Client: One helix of my target carries a leucine wedged in sequence between an aspartate and a tyrosine. I'm interested in that site, on a gamma-glutamylcyclotransferase AIG2-like domain-containing protein.

The target sequence is: MSSSGARHELLFSYGTLQLERVQLESFGRLLEGEEDAMPGFRRTMVEITDPEVLRKSGERFHPIVAPSGDPADEVAGKVFQVTAAELAAADLYEVADYKRVAVRLKSGKQAWVYIRA

My starting minibinder, 70 residues long, is: QRLSRRQRRALRTFRRLYEIYAEERRKSGGKSSPATDEARAFIRRQFRNLSARFGDDFRDELEAQFPDFF

Folding the sequences together gives this model.
């Protein structure tokens, strides 16, 4: 999947796909990443109301990322080079209620990102 | 057996991954190579992750829908 000469996609992550363990479990390798930011989005905290999730996580709130309507807002994260197959694997990792959309990052790069549907 | 919405999305995405692998195998003339071995290992990793996430009934569904792989 990481063959040389293949065209790479850019994937921006503000969440757990930045974690090395998640990358190894999902892709079988560490991804090459650079710091970047996604303008026009804001991280907000949402209360966890499911008792089982609260018990397991130990967290009463978790962050979500959504459009803010203010271009001065931004959400920091990392942009990674991934193959088409690795992008499909990221879709499997984010299989819950997330959708993949294209964004222009602060650096000017065009990248994919997972946003809550 | 009915699949949940999340399971149906996972199945569609797994099928897309399998098709990427199958195309690489066709390009290699059906012969084993480092590239096709990596692709197969990648798909098996996704299979393990999905089986752990969704349980044995979903694992059995994947095996039933992709018999030529397993």
């Amino acid at each position: 999947m990481s063959s040389s000469g293949a065209r790479h996609e850019l994937l921006f992550s503000y969440g757990t796909l930045q974690l090395e363990r998640v990358q190894l479990e999902s892709f079988g390798r560490l991804l090459e990443g650079e710091e970047d930011a996604m303008p026009g989005f804001r991280r907000t905290m949402v209360e966890i109301t499911d008792p089982e999730v609260l018990r397991k996580s130990g967290e009463r709130f978790h962050p979500i990322v959504a459009p803010s309507g203010d271009p001065a807002d931004e959400v920091a994260g990392k942009v990674f080079q991934v193959t088409a197959a690795e992008l499909a694997a990221a879709d499997l990792y984010e299989v819950a209620d997330y959708k993949r959309v294209a964004v222009r990052l602060k650096s000017g790069k065009q990248a994919w990102v997972y946003i809550r549907a | 057996q009915r699949l949940s919405r999340r399971q149906r999305r996972a199945l569609r995405t797994f099928r897309r991954l399998y098709e990427i692998y199958a195309e690489e195998r066709r390009k290699s003339g059906g012969k084993s190579s480092p590239a096709t071995d990596e692709a197969r290992a990648f798909i098996r990793r996704q299979f393990r992750n999905l089986s752990a996430r969704f349980g044995d009934d979903f694992r059995d569904e994947l095996e039933a829908q992709f018999p030529d792989f397993f």

Consultant: That residue is target Leu92. All the structures and binding outcomes we discuss are computed, not measured.

Client: The first mutant makes the binder edits Phe42Ile, Ser51Thr and Arg53Lys in helix 2. What do the old residues touch?

Consultant: That is unknown, since the starting design has no reliable pose. The mutant comes out far ahead in the prediction and becomes the current lead. Ile42 rests against target Ala85 and Glu86, Lys53 grazes Leu92, Tyr93 and Val95, and Thr51 makes no lasting contact. A compact hydrophobic side chain may suit the surface around Ala85, but no edit can be credited alone.

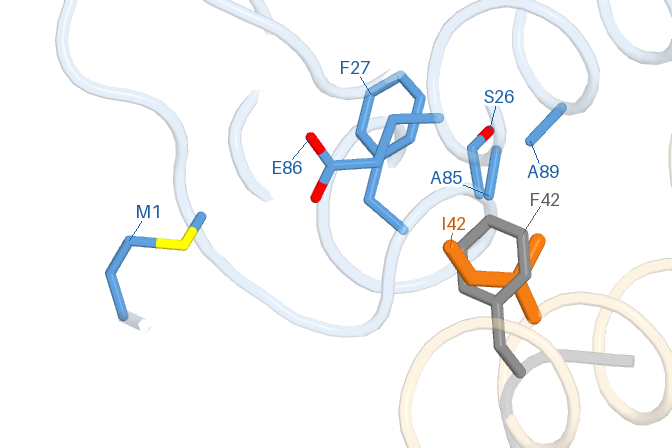
Phe42Ile near target Phe27, Ala85, Glu86 and Ala89, with the old side chain gray, the new one orange and target residues blue. These views use one predicted model apiece and draw its polar contacts as dashes; the description keeps to bonds found in a majority of the models.

Client: What about Arg9Phe, Leu17Ala, Ile42Thr and Leu50Phe?

Consultant: Binder Arg9 hydrogen-bonds to the backbone of target Val95 and Tyr98. Leu17 lies against Ala85 and Ala88, Ile42 against Ala85 and Glu86, and Leu50 against Leu92. The predicted effect is strongly negative, and no dependable pose remains. Phenylalanine cannot make arginine's hydrogen bonds, while alanine and threonine offer less hydrophobic surface, so several losses may combine.

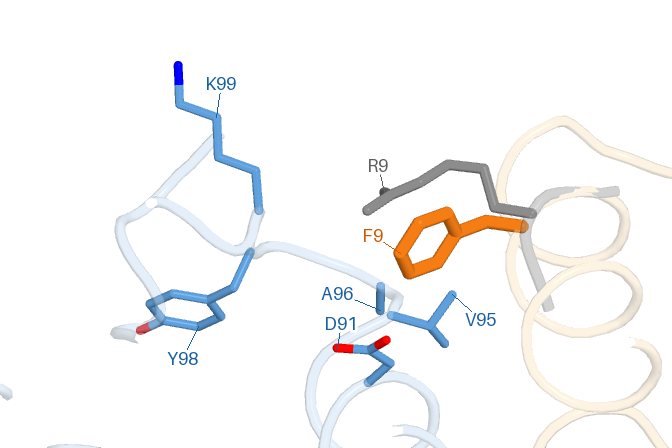
Arg9Phe laid onto the earlier design's pose, beside target Val95, Ala96 and Tyr98.

Client: And Arg6Lys, Arg9Lys and Ile20Ala in helix 1?

Consultant: Arg6 bonds to the backbone of target Ala96 and forms a salt bridge with Asp97. Arg9 holds its backbone partners, and Ile20 covers Ala84 and Ala85. This mutant is far inferior by the score. Lys6 keeps the salt bridge, but the bonds to Ala96 and Val95 disappear, Ala20 loses touch, and binder Glu38 drops its bond to target Thr83. Preserving charge seems insufficient, though the lost packing may also matter.

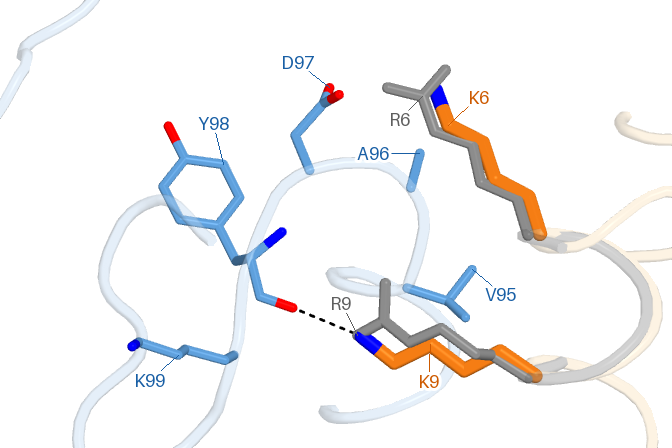
Arg9Lys and Arg6Lys beside target Val95, Ala96, Asp97 and Tyr98.

Client: How do Arg9Glu, Glu38Ile and Gln46Asp fare?

Consultant: Besides Arg9, these replace Glu38, which bonds to target Thr83 near the like-charged Glu86, and Gln46, which bonds to the Ser26 backbone and leans on Ala89 and Leu92. They are predicted to weaken binding greatly, leaving the pose uncertain. Adding carboxylates near an already acidic surface is a plausible cause.

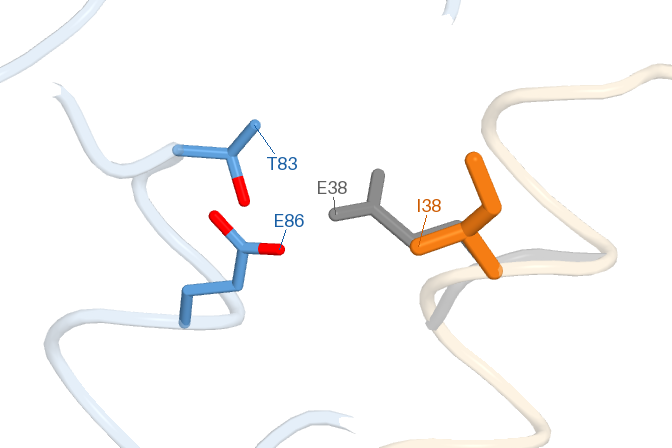
Glu38Ile laid onto the earlier design's pose, near target Thr83 and Glu86.

Client: Suppose we take Arg6Tyr, Leu17Ile, Gln46Val and Phe54Leu.

Consultant: Arg6 meets target Ala96 and Asp97, Leu17 meets Ala85 and Ala88, Gln46 spans Ser26 to Leu92, and Phe54 touches Val95. The mutant falls far behind in the prediction, with no trustworthy placement. Valine lacks glutamine's reach and amide, which is one possible explanation among several.

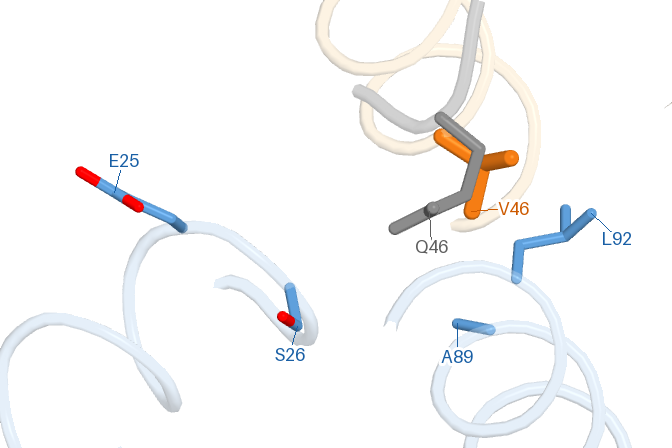
Gln46Val among target Glu25, Ser26, Ala89 and Leu92.

Client: What happens with Arg6Phe, Leu17Ile, Arg45Tyr and Asn49Ser?

Consultant: Arg6 and Leu17 have the partners just described. Arg45 bonds to the backbone of target Leu24 and lies across Phe27 and Gly28, while Asn49 bonds to the Glu25 backbone. By the score, the result is much inferior, and its pose is unresolved. A rigid ring and a shorter serine may fit this stretch of backbone poorly.

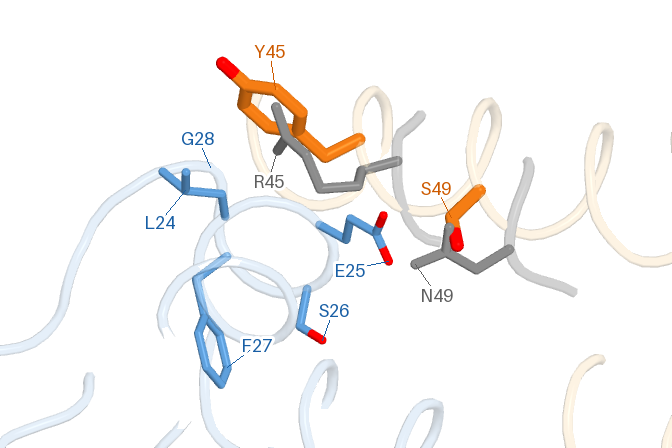
Arg45Tyr and Asn49Ser along target residues Leu24 to Gly28.

Client: Consider Thr13Ile, Arg45Ala, Gln46Ile and Lys53Ala.

Consultant: Thr13 touches target Asp91 and Leu92, Arg45 and Gln46 hold the Leu24 to Gly28 stretch, and Lys53 only brushes the Leu92 region. Binding is predicted to weaken sharply, and the binder finds no settled position. Removing both neighboring hydrogen-bond donors at 45 and 46 could explain that, so this says little about Ile13 itself.

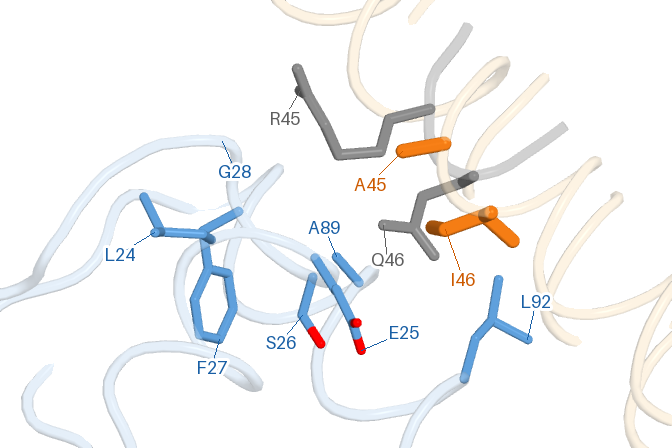
Gln46Ile and Arg45Ala near target Leu24, Ser26, Phe27, Ala89 and Leu92.

Client: What does Gln46Thr do alone?

Consultant: Gln46 links the target's Ser26 backbone with Ala89 and Leu92. The predicted effect is large and negative. Thr46 retains only Leu92. Farther away, binder Arg6 loses its bonds to Ala96 and Asp97, and Ala10 leaves Val95. Threonine is polar but probably too short to bridge the two target segments, and the binder may shift as a result.

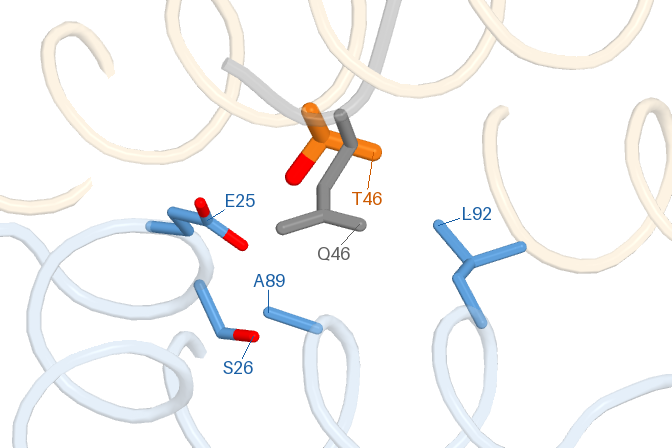
Gln46Thr with target Glu25, Ser26, Ala89 and Leu92.

Client: How about Arg9Leu, Gln46Leu, Leu50Met and Lys53Pro?

Consultant: Arg9 and Gln46 bond to the target backbone, Leu50 sits against Leu92, and Lys53 has only glancing contacts. In the prediction this comes out far behind, without a credible pose. Leucine side chains cannot supply those bonds, and proline may disrupt helix 2.

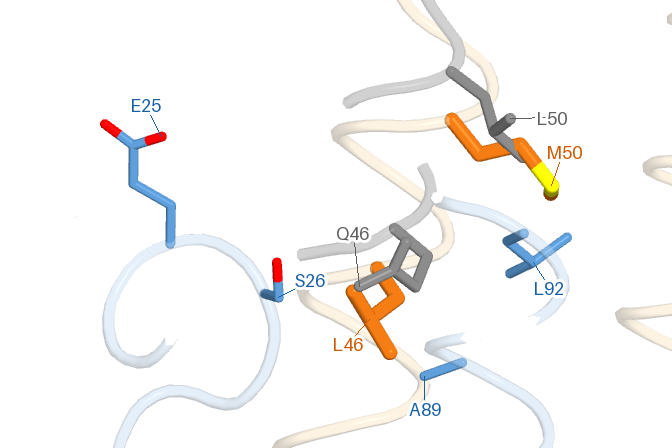
Gln46Leu and Leu50Met near target Ser26, Ala89 and Leu92.

Client: And Asp57Leu, in helix 3?

Consultant: Asp57 has no persistent target contact. The prediction is essentially unchanged, so the current lead stays. Leu57 makes no lasting contact either, presumably because it is too far from the interface.

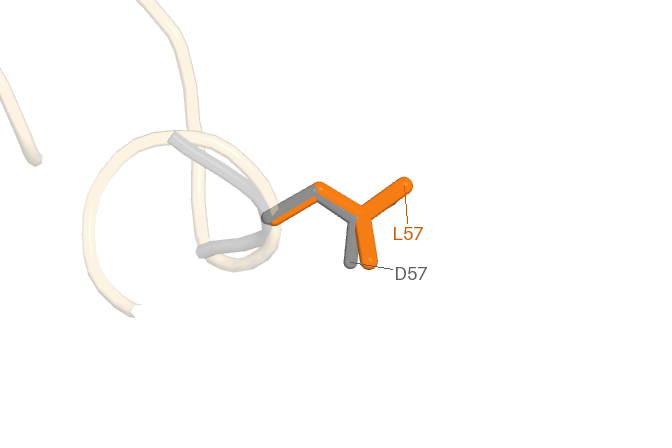
Asp57Leu, with no target residue close enough to be drawn.

Client: What comes of Arg6Val, Phe14Ala, Leu17Tyr and Ile42Leu?

Consultant: Arg6 engages target Ala96 and Asp97, Phe14 skims Leu92, and Leu17 and Ile42 both rest on Ala85. The mutant is markedly inferior by the score and cannot be placed with confidence. Tyrosine might crowd the alanine patch, but the four edits cannot be separated.

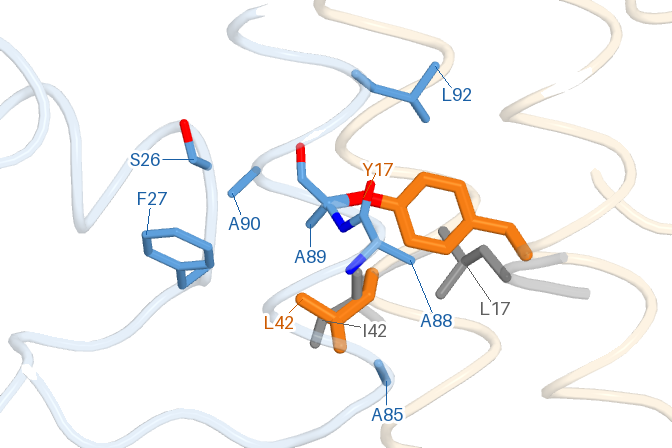
Ile42Leu and Leu17Tyr near target Ala85, Ala88, Ala89 and Leu92.

Client: What about Arg45His by itself?

Consultant: Arg45 reaches the target's Leu24 backbone, Phe27 and Gly28. The edit is predicted to weaken binding considerably. His45 touches only Gly28, and a new contact from binder Phe14 to target Leu92 does not compensate. Arginine's length and flexibility probably let it lie along this segment.

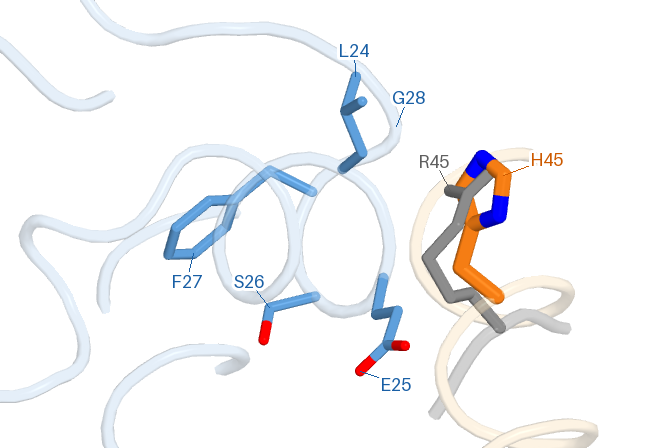
Arg45His beside target residues Leu24 to Gly28.

Client: How does Thr13Leu fare?

Consultant: Thr13 lies against target Asp91 and Leu92. The mutant comes out ahead in the prediction and is now the current lead. Leu13 keeps both contacts and adds Val95, although binder Ala10 leaves Val95 and Arg16 loses its salt bridge to Asp91. A larger nonpolar side chain likely fills the space by Leu92 and Val95 better.

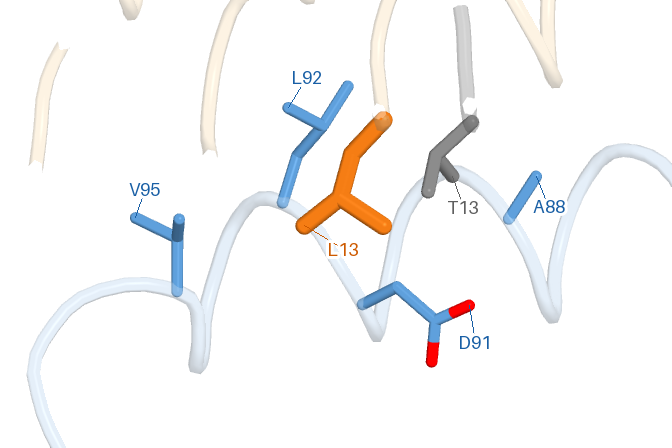
Thr13Leu among target Ala88, Asp91, Leu92 and Val95.

Client: And Glu38Ile alone?

Consultant: Glu38 touches and hydrogen-bonds to target Thr83, while sitting near the negative Glu86. The predicted effect is heavily negative. Ile38 makes no stable contact, and binder Arg45 loses its bond to Leu24. The Thr83 interaction apparently outweighs any repulsion from Glu86.

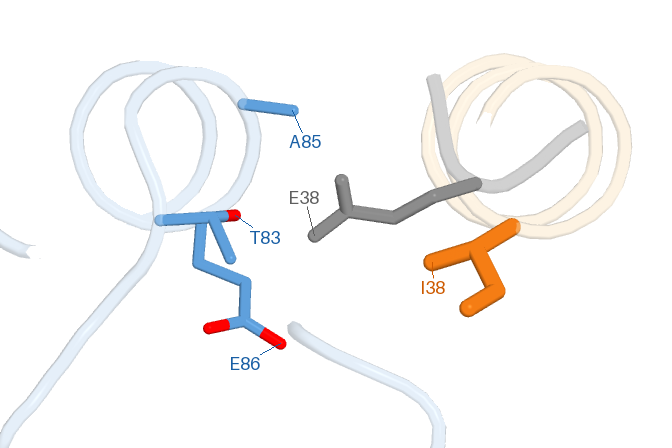
Glu38Ile near target Thr83, Ala85 and Glu86.

Client: What does Ala35Lys do in helix 2?

Consultant: Ala35 makes no regular contact with the target. The mutant is about level by the score and is not carried forward. Lys35 touches target Arg7, but both are positive, so packing and repulsion may cancel.

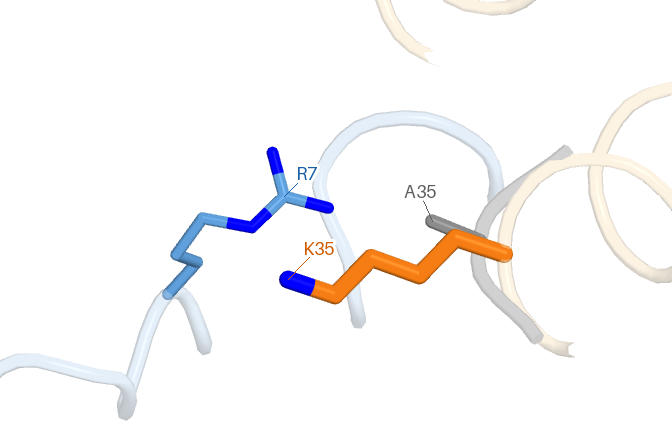
Ala35Lys beside target Arg7.

Client: Suppose Arg6Thr, Leu13Ile, Ala35Lys and Lys53Arg come together.

Consultant: In the current lead, Arg6 touches target Ala96 and pairs with Asp97. Leu13 covers Asp91, Leu92 and Val95, Ala35 is free, and Lys53 grazes Val95. The combination is predicted to strengthen binding, and all four edits enter the current lead. Thr6 gives up the salt bridge but rests on Val95 and Ala96, Ile13 adds Ala88, and Arg53 bonds to the Leu92 backbone. Lys35 has no consistent partner. Closer packing and the new bond may both help, though neither is isolated.

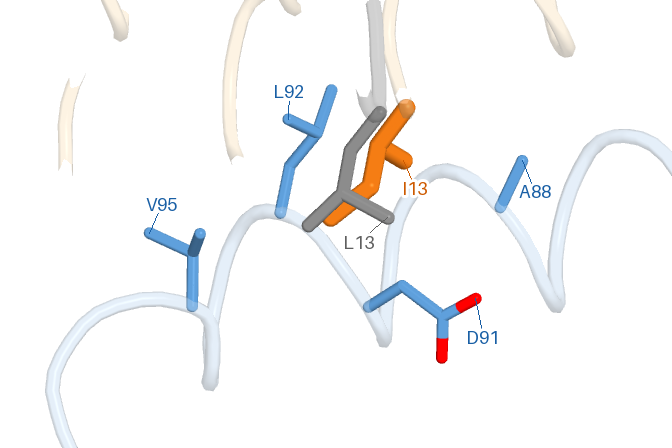
Leu13Ile among target Ala88, Asp91, Leu92 and Val95.

Client: What about Thr6Val?

Consultant: Thr6 sits against target Val95 and Ala96. The predicted effect is neutral, so threonine stays. Val6 keeps both contacts, suggesting that shape matters more here than the hydroxyl. Binder Arg53 loses its bond to Leu92 without an evident cost.

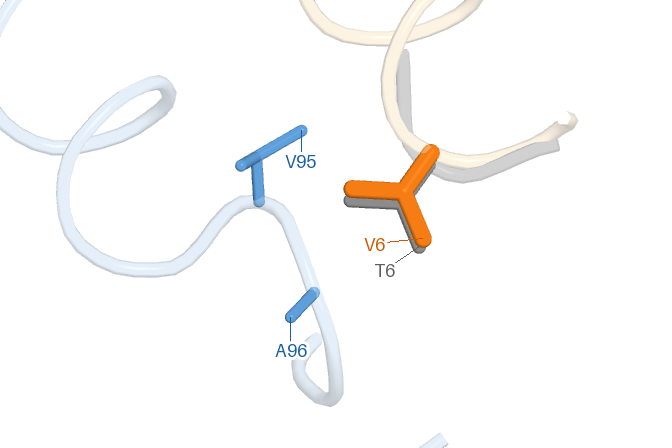
Thr6Val beside target Val95 and Ala96.

Client: And Ile13Leu, Arg16Asp, Glu23Asp and Phe58Met?

Consultant: Ile13 touches target Ala88, Asp91, Leu92 and Val95. Arg16 again pairs with Asp91, close to the like-charged Arg100, while Glu23 and Phe58 have no steady partners. The mutant roughly ties in the prediction, and the current lead stands. Leu13 misses Ala88, the other new residues make no lasting contacts, and Arg53 loses its backbone bond. The salt bridge looks dispensable, perhaps because Arg100 offsets its benefit.

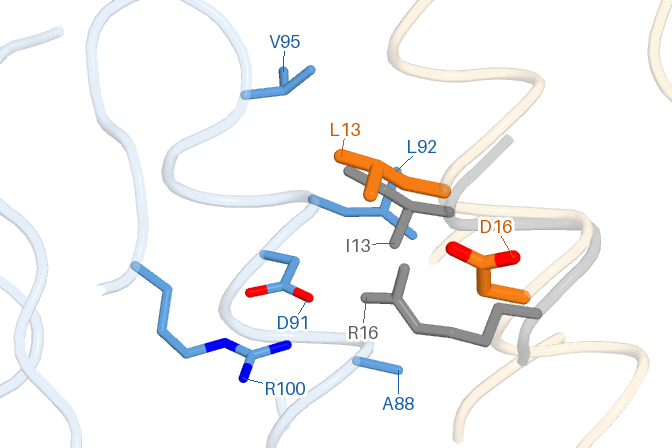
Ile13Leu and Arg16Asp near target Ala88, Asp91, Leu92, Val95 and Arg100.

Client: How do Arg16Leu, Lys35Asp and Arg45Ala turn out?

Consultant: Arg16 pairs with target Asp91, Lys35 has no fixed partner, and Arg45 now lies along Glu25 through Gly28. This mutant lands far behind in the prediction, with no convincing pose. Shortening Arg45 is the likeliest cause, since histidine there is also costly and positions 16 and 35 tolerate other edits.

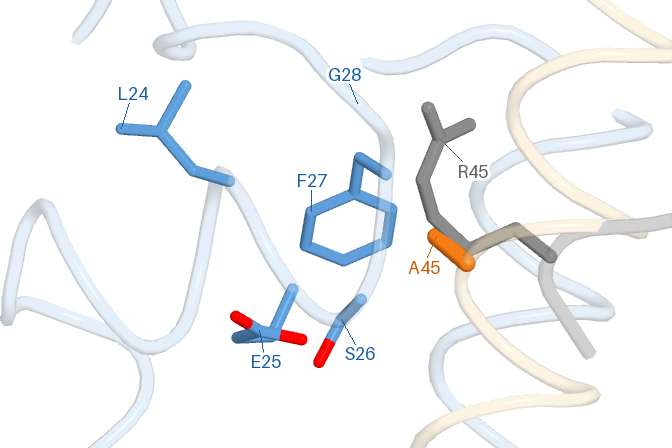
Arg45Ala beside target residues Leu24 to Gly28.

Client: Which design is best overall?

Consultant: The current lead, which is far superior to the start by the score and has a confidently predicted interface. Its net edits are Arg6Thr, Thr13Ile, Ala35Lys, Phe42Ile and Ser51Thr, with position 53 back to arginine.

Its sequence is: QRLSRTQRRALRIFRRLYEIYAEERRKSGGKSSPKTDEARAIIRRQFRNLTARFGDDFRDELEAQFPDFF

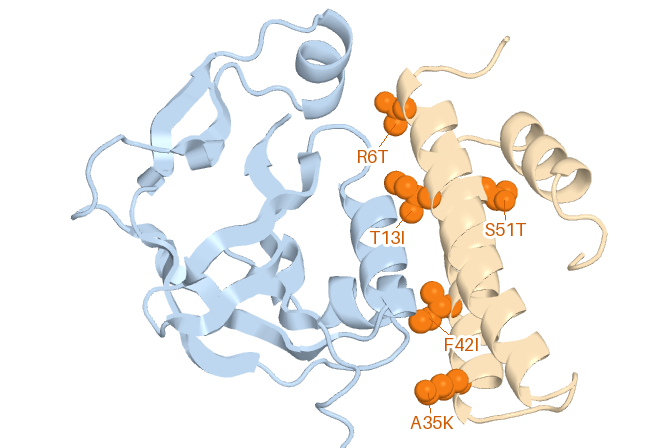
The whole final complex, with the target pale blue, the binder pale orange and side chains that differ from the start as orange spheres.

Client: So what does this target want from a binder?

Consultant: The predictions favor hydrophobic packing along the target's Ala84 to Val95 stretch, flanked by hydrogen bonds. Binder position 13 does well with leucine or isoleucine, and position 6 accepts threonine or valine. Leu17, Ile20, Ile42 and Leu50 supply further packing, although they change only alongside other edits.

The clearest preferences are Gln46 bridging target Ser26 and Leu92, a long Arg45 lying over Phe27 and Gly28, and Glu38 bonding to Thr83. Binder Arg9 and Asn49 also hold the target backbone, with less direct evidence of their importance. Positions 16, 35 and 57 appear more forgiving.

The predictions argue against shortening 45 or 46, making 38 hydrophobic, or replacing several backbone-bonding side chains at once.